# An antibody Fv against Interference hedgehog

The starting design is an antibody Fv lying across the strands of its target, a fibronectin type-III domain of Drosophila Interference hedgehog. All structures and binding outcomes here are computed predictions, not measurements.

Target: VPELLEIEEYSETAVVLHWSLASDADEHLITGYYAYYRPSSSAGEYFKATIEGAHARSFKIAPLETATMYEFKLQSFSAASASEFSALKQGRTQRP

Starting design: VH: EVQLVESGGGLVQPGGSLRLSCAASGFTFSKSDMNWVRQAPGKGLEWVSWISKKGKFTYYADSVKGRFTISRDNAKNSLSLQMNSLRDEDTAVYYCARNNPDLDYFAMDVWGQGTTVTVSS VL: DIQMTQSPSSVSASVGDRVTITCRASQGINNDLAWYQQKPGKAPKFLIYAADKLQSGVPSRFSGSGSGTDFTLTISSLQPEDFATYYCLQDYIIEGTFGGGTKVEIK

In silico complex, binder last:
């Protein structure tokens, strides 16, 4: 299970996710990560980003609405399965 | 005019240490993520390290992890690279470069002119 | 790690020629690809971001295309100031990877 460390306010329309894996994680089994996100005010379905590469530890999510708080969760996946989700973490886009 | 100026390069023996600096002007330094990129003589470009706007997160190329430390001082508009346990393969021109604070890309839009590090016995 | 394979390693061309340089990523990188020009003894110059968007001040004879894994830089009519080495960079993730470079030289 990846741990979301920070949601960096990158620009008016983007954030950067930063995460870690436990030192004993089976990284060689990982194909990539799924990031799910939605505006924190929404009860709707999450948007999904597919992040290729087991070694990834950050990812830009764009485009997003300006000055908007989003919530994010992350999971790793392999050919056969996906991990549990990380804890939700909030982050926002910059104001103009 | 956005400018980045590197300094601190020189000749050093293997196993030695060196600290590079990069002075920034012409933009709001604290709004840009910053990078170091190097180029060995006659070779291509190699990304070395990145630091977030507030300095909270850093990333390193595998070839330098544990030996190099990127840091920034936003009050002084300066970026630094502390290089320890230097090896022959670290010989290169070192550039500092910014990510454009107005765009959603990690590509580096402004580069310094570079400072040369030579590691040899 | 994302490997970037750039080809050809060099090209001999005349002023006025159309020059095409390719870059291939080892995994999908969407359109997160930049192109740089570098002349000897100088820092790289930023040309193209997001695969096909020209940086301000870059002549329109430069164009980029591609998405996913296969990308192309084209110089529609080579000028004397265009003899340089060109690099692609994936910026899909923070840990960028440059291609090996393509030297464009006088025929």

Numbering is sequential along each chain. Binder residues are marked heavy or light; all others are the target's. Heavy CDR2 covers Glu6 and His18, heavy CDR3 spans Tyr10 and Lys60, and the light chain meets Glu52, Ser58 and Phe59.

## The CDR3 loops

Trial 1. Light Ile93 only grazes Ser58. What does light p.Ile93Trp do?

Result: It is predicted to bind better and becomes the running best. The larger ring rests against Gly53 and Ala56, probably outweighing the loss of light Tyr92's hydrogen bond to the Thr50 backbone.

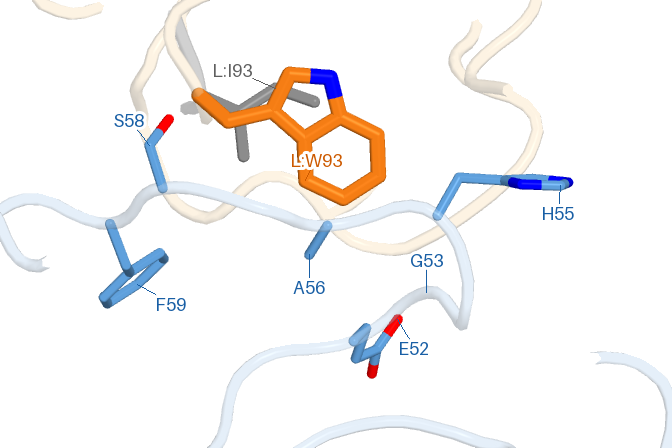
Light p.Ile93Trp, old side chain gray and new orange, with target residues including Gly53 and Ala56 in blue. Here and below, any dashes link polar atoms that lie close in one sampled model; the text goes by what most predictions agree on, which may be fewer bonds.

Trial 2. Heavy Phe106 nestles among Tyr10, Val16 and Lys60. How does heavy p.Phe106His fare?

Result: The variant is predicted to bind far worse, with no reliable placement. Histidine may be too polar for this largely nonpolar patch.

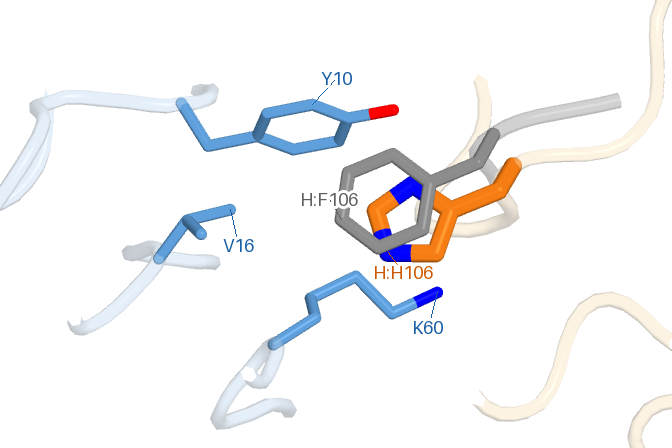
Heavy p.Phe106His with Tyr10, Val16 and Lys60.

Trial 3. Light Gly96 has no lasting target contact. What follows from light p.Gly96Gln?

Result: Predicted binding is worse. Glutamine also stays clear of the target, so contacts do not explain it.

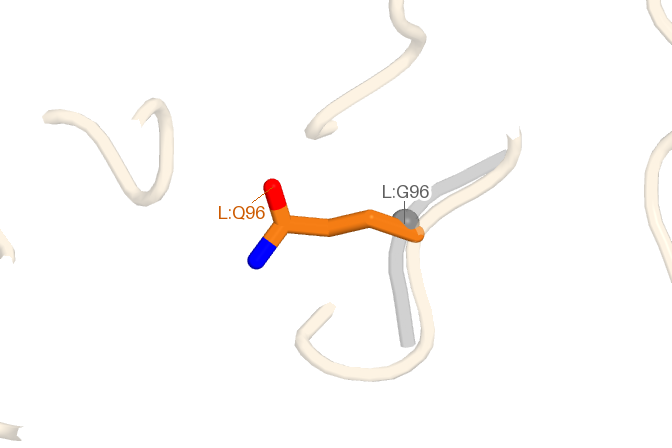
Light p.Gly96Gln, with no target residue close enough to draw.

## Around His18 and Phe59

Trial 4. Heavy Asp33 touches Tyr10 near the like-charged Glu8, heavy Phe57 covers Glu6 and His18, and heavy Tyr59 hydrogen-bonds to His18 and the Arg57 backbone. What if heavy p.Asp33Val, p.Phe57Arg and p.Tyr59Leu join heavy p.Phe106Leu over Val16?

Result: This design is predicted to bind worse. Heavy Arg57 gains a salt bridge to Glu6, but heavy Lys56 loses its own. The leucines give up the tyrosine's hydrogen bonds and the Val16 contact, a likely cost.

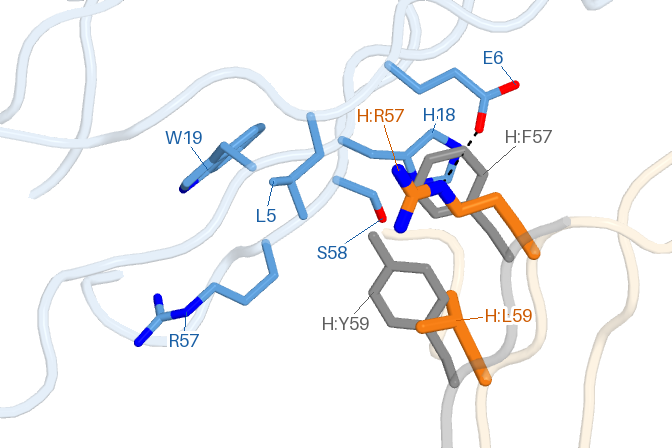
Heavy p.Phe57Arg and p.Tyr59Leu with Glu6, His18 and Arg57.

Trial 5. Light Tyr92 leans on Phe59 and bonds to the Glu52 backbone. How does light p.Tyr92Arg do with heavy p.Phe57Leu and p.Tyr59Phe, which alter rings touching His18?

Result: Far worse binding is predicted, and the placement is uncertain. Losing aromatic surface and hydroxyl groups together may be responsible.

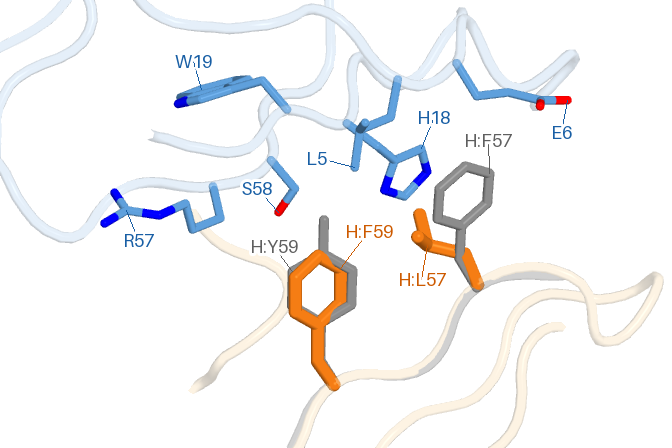
Heavy p.Phe57Leu and p.Tyr59Phe, overlaid on the earlier pose, near Glu6 and His18.

Trial 6. Light Trp93 contacts Gly53 and Ala56, light Ile94 contacts Ser58, and heavy Phe57 contacts Glu6 and His18. What comes of light p.Trp93Tyr and p.Ile94Asn with heavy p.Phe57Leu?

Result: The combination is predicted to bind far worse. No dependable pose emerges, though reduced nonpolar surface is a plausible cause.

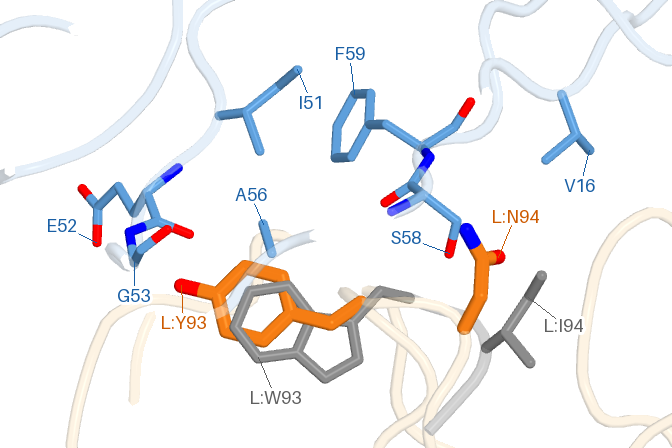
Light p.Trp93Tyr and p.Ile94Asn, overlaid on the earlier pose, near Ala56 and Ser58.

Trial 7. Heavy Trp50 touches His18, and heavy Lys56 pairs with Glu6. What happens with heavy p.Trp50Arg and p.Lys56Ala, plus light p.Tyr92His beside Phe59 and light p.Trp93Tyr beside Ala56?

Result: Modelled binding is far worse. Both new light-chain rings reach Phe59, but heavy Arg50 merely brushes Tyr10 and heavy Ala56 has no steady partner. The loosened hold on His18 and Glu6 probably matters.

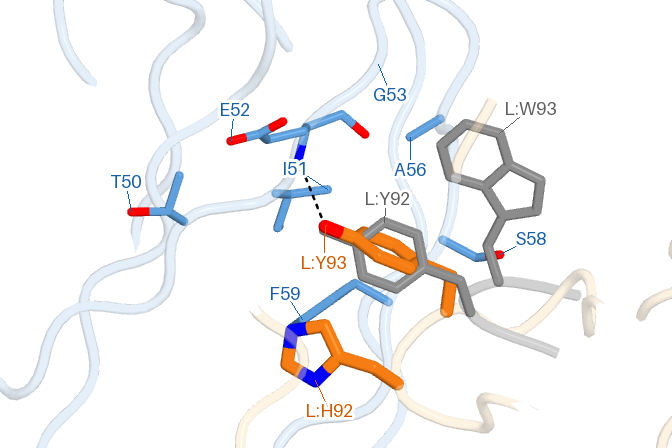
Light p.Trp93Tyr and p.Tyr92His with Ile51, Glu52 and Phe59.

Trial 8. Heavy Lys56 and heavy Phe57 meet Glu6, heavy Phe106 reaches Val16, and light Tyr92 bonds to Glu52. How do heavy p.Lys56His, p.Phe57His and p.Phe106Leu fare with light p.Tyr92Gln?

Result: The design is predicted to bind worse. Heavy His57 hydrogen-bonds to Glu6, apparently too little to offset the lost salt bridge, Val16 contact and bonds to Glu52.

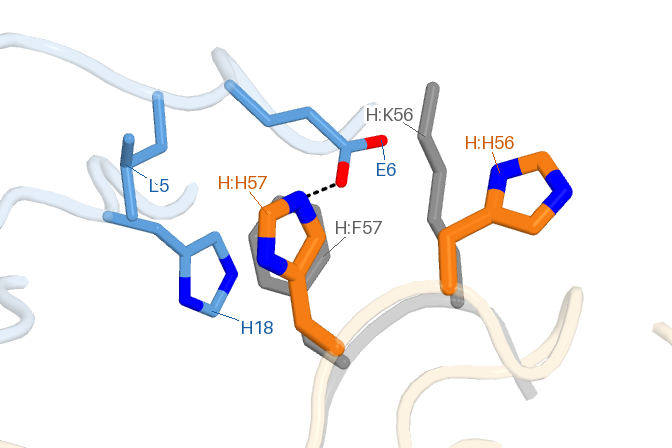
Heavy p.Phe57His and p.Lys56His with Leu5, Glu6 and His18.

Trial 9. Light Gly28 bonds through its backbone to Glu52, while light Trp93, heavy Lys56 and heavy Tyr59 meet Ala56, Glu6 and His18 respectively. What about light p.Gly28Ser and p.Trp93Ser with heavy p.Lys56Asn and p.Tyr59His?

Result: The prediction is far worse binding, without a trustworthy pose. Removing a charge and shrinking large rings may weaken both chains' grip.

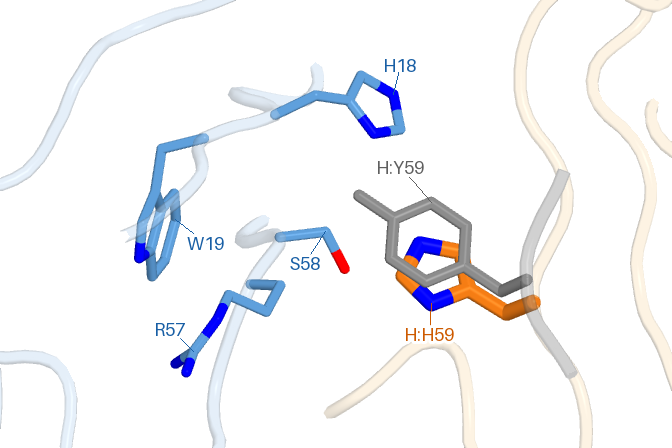
Heavy p.Tyr59His with His18, Arg57 and Ser58.

## Around Ser11 and Lys60

Trial 10. Heavy Asp104 hydrogen-bonds to Ser11 and Thr13, light Gly28 bonds to Glu52, and light Asp32 grazes Lys60. What is the effect of heavy p.Asp104Gln with light p.Gly28Asn and p.Asp32Gln?

Result: This variant is predicted to bind far worse and cannot be placed reliably. Short acidic side chains may better suit these hydroxyls and the nearby lysine.

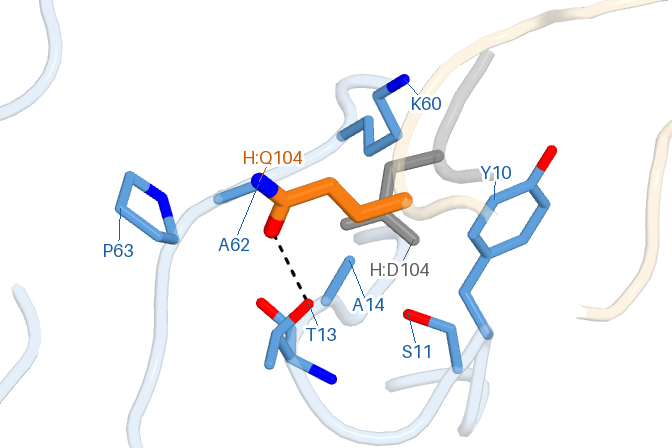
Heavy p.Asp104Gln with Ser11, Thr13 and Lys60.

Trial 11. Heavy p.Ser32Asn and p.Asp102Ala and light p.Leu33Phe and p.Lys53Arg all replace residues without steady target contacts. How does the design respond?

Result: It is predicted to bind better, and all four changes enter the running best. The new residues also stay off the target, but heavy Pro101 now meets Tyr10 and Ser11, and heavy Lys53 bonds to the Glu9 backbone. The loops may settle differently, though no single change can be credited.

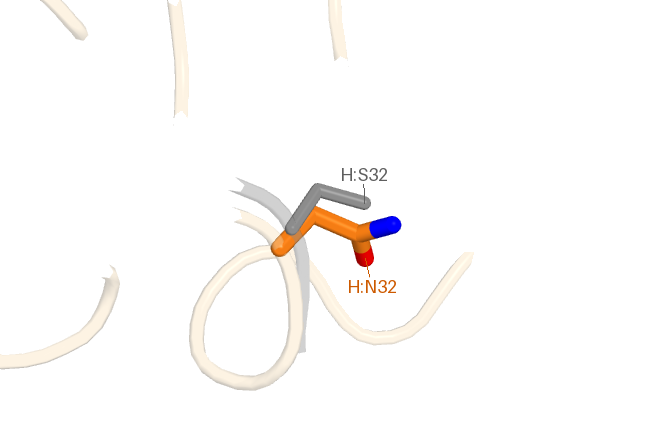
Heavy p.Ser32Asn, with no target residue close enough to draw.

Trial 12. Heavy Lys53 forms a salt bridge with Glu8, heavy Asp104 bonds to Ser11 and Thr13, and light Gly28 to Glu52. What do heavy p.Lys53Phe and p.Asp104Tyr do alongside light p.Gly28Lys?

Result: Binding is predicted to be far worse. Heavy Phe53 lies against Glu8 and Glu9, heavy Tyr104 against Lys60 and Ala62, and light Lys28 only skims Glu52. Packing seems a poor substitute for the lost polar bonds.

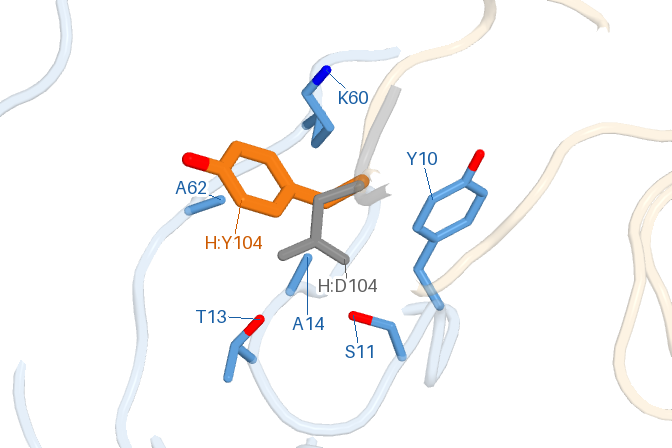
Heavy p.Asp104Tyr with Ser11, Thr13, Lys60 and Ala62.

## Around Glu8 and Tyr10

Trial 13. Heavy Ser52 scarcely reaches Glu8. How does heavy p.Ser52Asn compare?

Result: It is predicted to bind worse. Asparagine hydrogen-bonds to Glu8, but heavy Pro101 leaves Ser11 and light Ile94 loses its backbone bond to Ser58, perhaps reflecting a shifted fit.

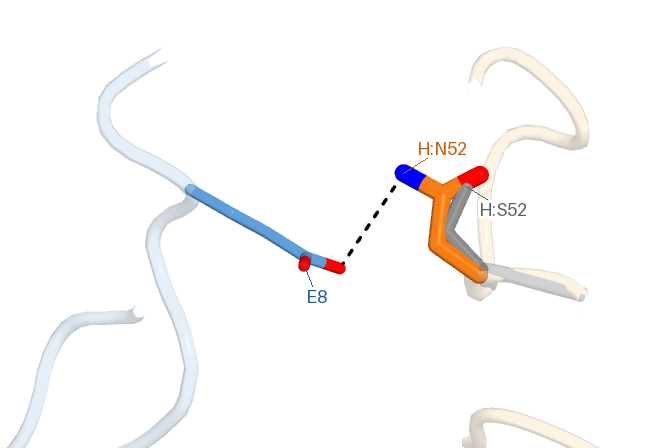
Heavy p.Ser52Asn with Glu8.

Trial 14. Heavy Pro101 and the backbone of heavy Tyr105 engage Tyr10, while heavy Lys53 holds Glu8 and heavy Asp104 holds Ser11 and Thr13. What follows from heavy p.Lys53Leu, p.Pro101Leu, p.Asp104Phe and p.Tyr105Ile?

Result: Predicted binding is far worse, with no settled pose. Nonpolar side chains cannot supply the charged residues' bonds, and replacing proline may reshape the loop.

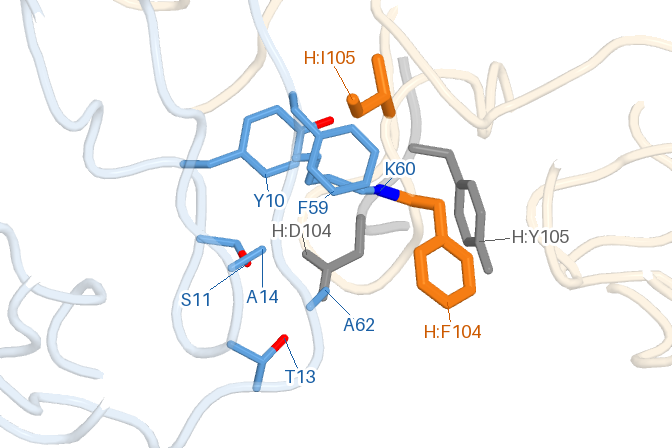
Heavy p.Asp104Phe and p.Tyr105Ile with Tyr10, Ser11 and Thr13.

Trial 15. Heavy Lys56 pairs with Glu6, heavy Asn99 brushes Tyr10, and heavy Phe106 sits among Tyr10, Val16 and Lys60. What about heavy p.Lys56Leu, p.Asn99Phe and p.Phe106Tyr?

Result: The variant is predicted to bind worse. The new rings keep their predecessors' contacts, so the likelier cost is losing the salt bridges to Glu6 and between light Asp32 and Lys60.

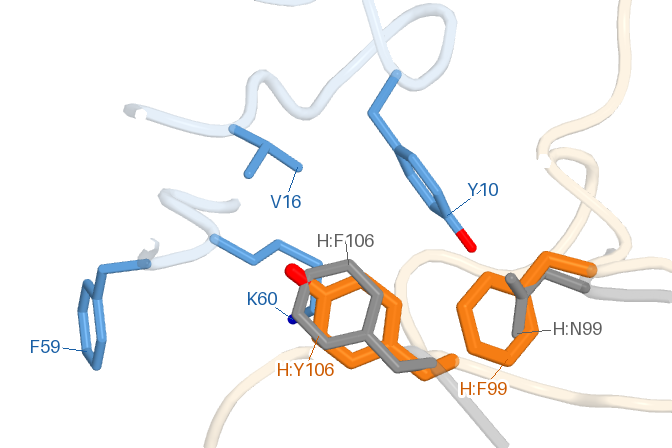
Heavy p.Phe106Tyr and p.Asn99Phe with Tyr10, Val16 and Lys60.

Trial 16. Heavy Ser52 grazes Glu8, heavy Asn99 grazes Tyr10, and light Gly96 lacks a target partner. How do heavy p.Ser52Asn and p.Asn99Thr fare with light p.Gly96Gln?

Result: This design is predicted to bind better and becomes the running best. Heavy Asn52 bonds to Glu8, heavy Asp33 bonds to Tyr10, and light Trp93 gains Ile51 and Phe59, although light Gln27 leaves Glu52. Two of these changes fared worse alone, suggesting that context matters. Heavy Thr99, still only grazing Tyr10, is not tested separately.

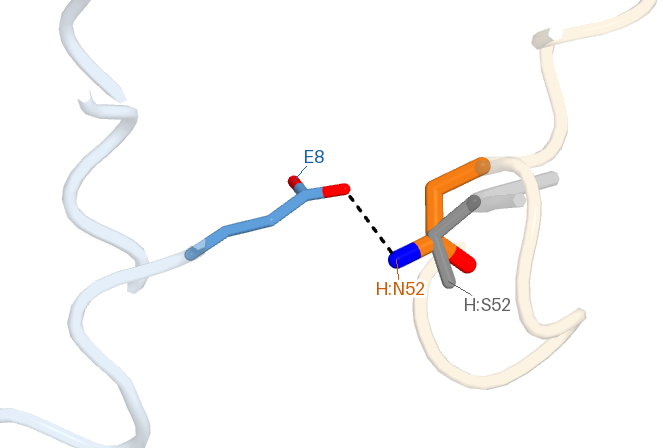
Heavy p.Ser52Asn beside Glu8.

Trial 17. Heavy Asp33 bonds to Tyr10, heavy Asn52 to Glu8, and light Trp93 covers Ile51, Ala56 and Phe59, while light Phe33 stays off the target. What comes of heavy p.Asp33Ser and p.Asn52Ser with light p.Phe33Leu and p.Trp93Ser?

Result: Far worse binding is predicted. The serines make little or no contact, and heavy Lys53 loses its salt bridge to Glu8. Serine is probably too short to maintain this network.

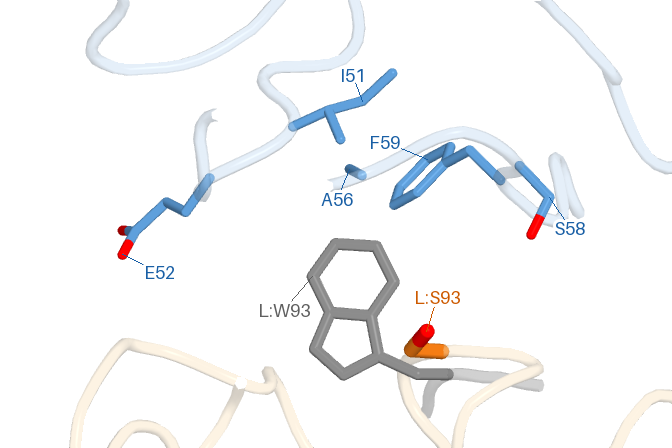
Light p.Trp93Ser with Ile51, Ala56 and Phe59.

## The whole interface

The overall best comes from trial 16 and is predicted to bind far better than the start. It carries heavy p.Ser32Asn, p.Ser52Asn, p.Asn99Thr and p.Asp102Ala, with light p.Leu33Phe, p.Lys53Arg, p.Ile93Trp and p.Gly96Gln.

Final design: VH: EVQLVESGGGLVQPGGSLRLSCAASGFTFSKNDMNWVRQAPGKGLEWVSWINKKGKFTYYADSVKGRFTISRDNAKNSLSLQMNSLRDEDTAVYYCARTNPALDYFAMDVWGQGTTVTVSS VL: DIQMTQSPSSVSASVGDRVTITCRASQGINNDFAWYQQKPGKAPKFLIYAADRLQSGVPSRFSGSGSGTDFTLTISSLQPEDFATYYCLQDYWIEQTFGGGTKVEIK

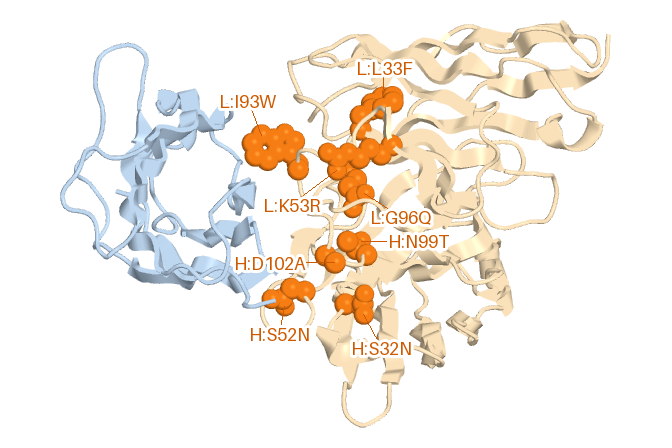
The final complex, target pale blue and binder pale orange, with side chains that differ from the start as orange spheres.

The predictions favor aromatic rings at the main packing sites: light Trp93 over Ile51, Ala56 and Phe59, light Tyr92 alongside, heavy Phe106 against Tyr10, Val16 and Lys60, and heavy Trp50, heavy Phe57 and heavy Tyr59 around His18. They also favor matched polar partners: heavy Lys53 and heavy Lys56 for Glu8 and Glu6, heavy Asp104 for Ser11 and Thr13, and light Asp32 for Lys60. Of these, only light Trp93 and heavy Phe106 are supported by single changes.

The predictions argue against shrinking those rings, putting histidine at heavy position 106, or trading charged partners for nonpolar bulk. An added hydrogen bond, such as that from heavy Asn52 to Glu8, is favored here only in combination with other changes.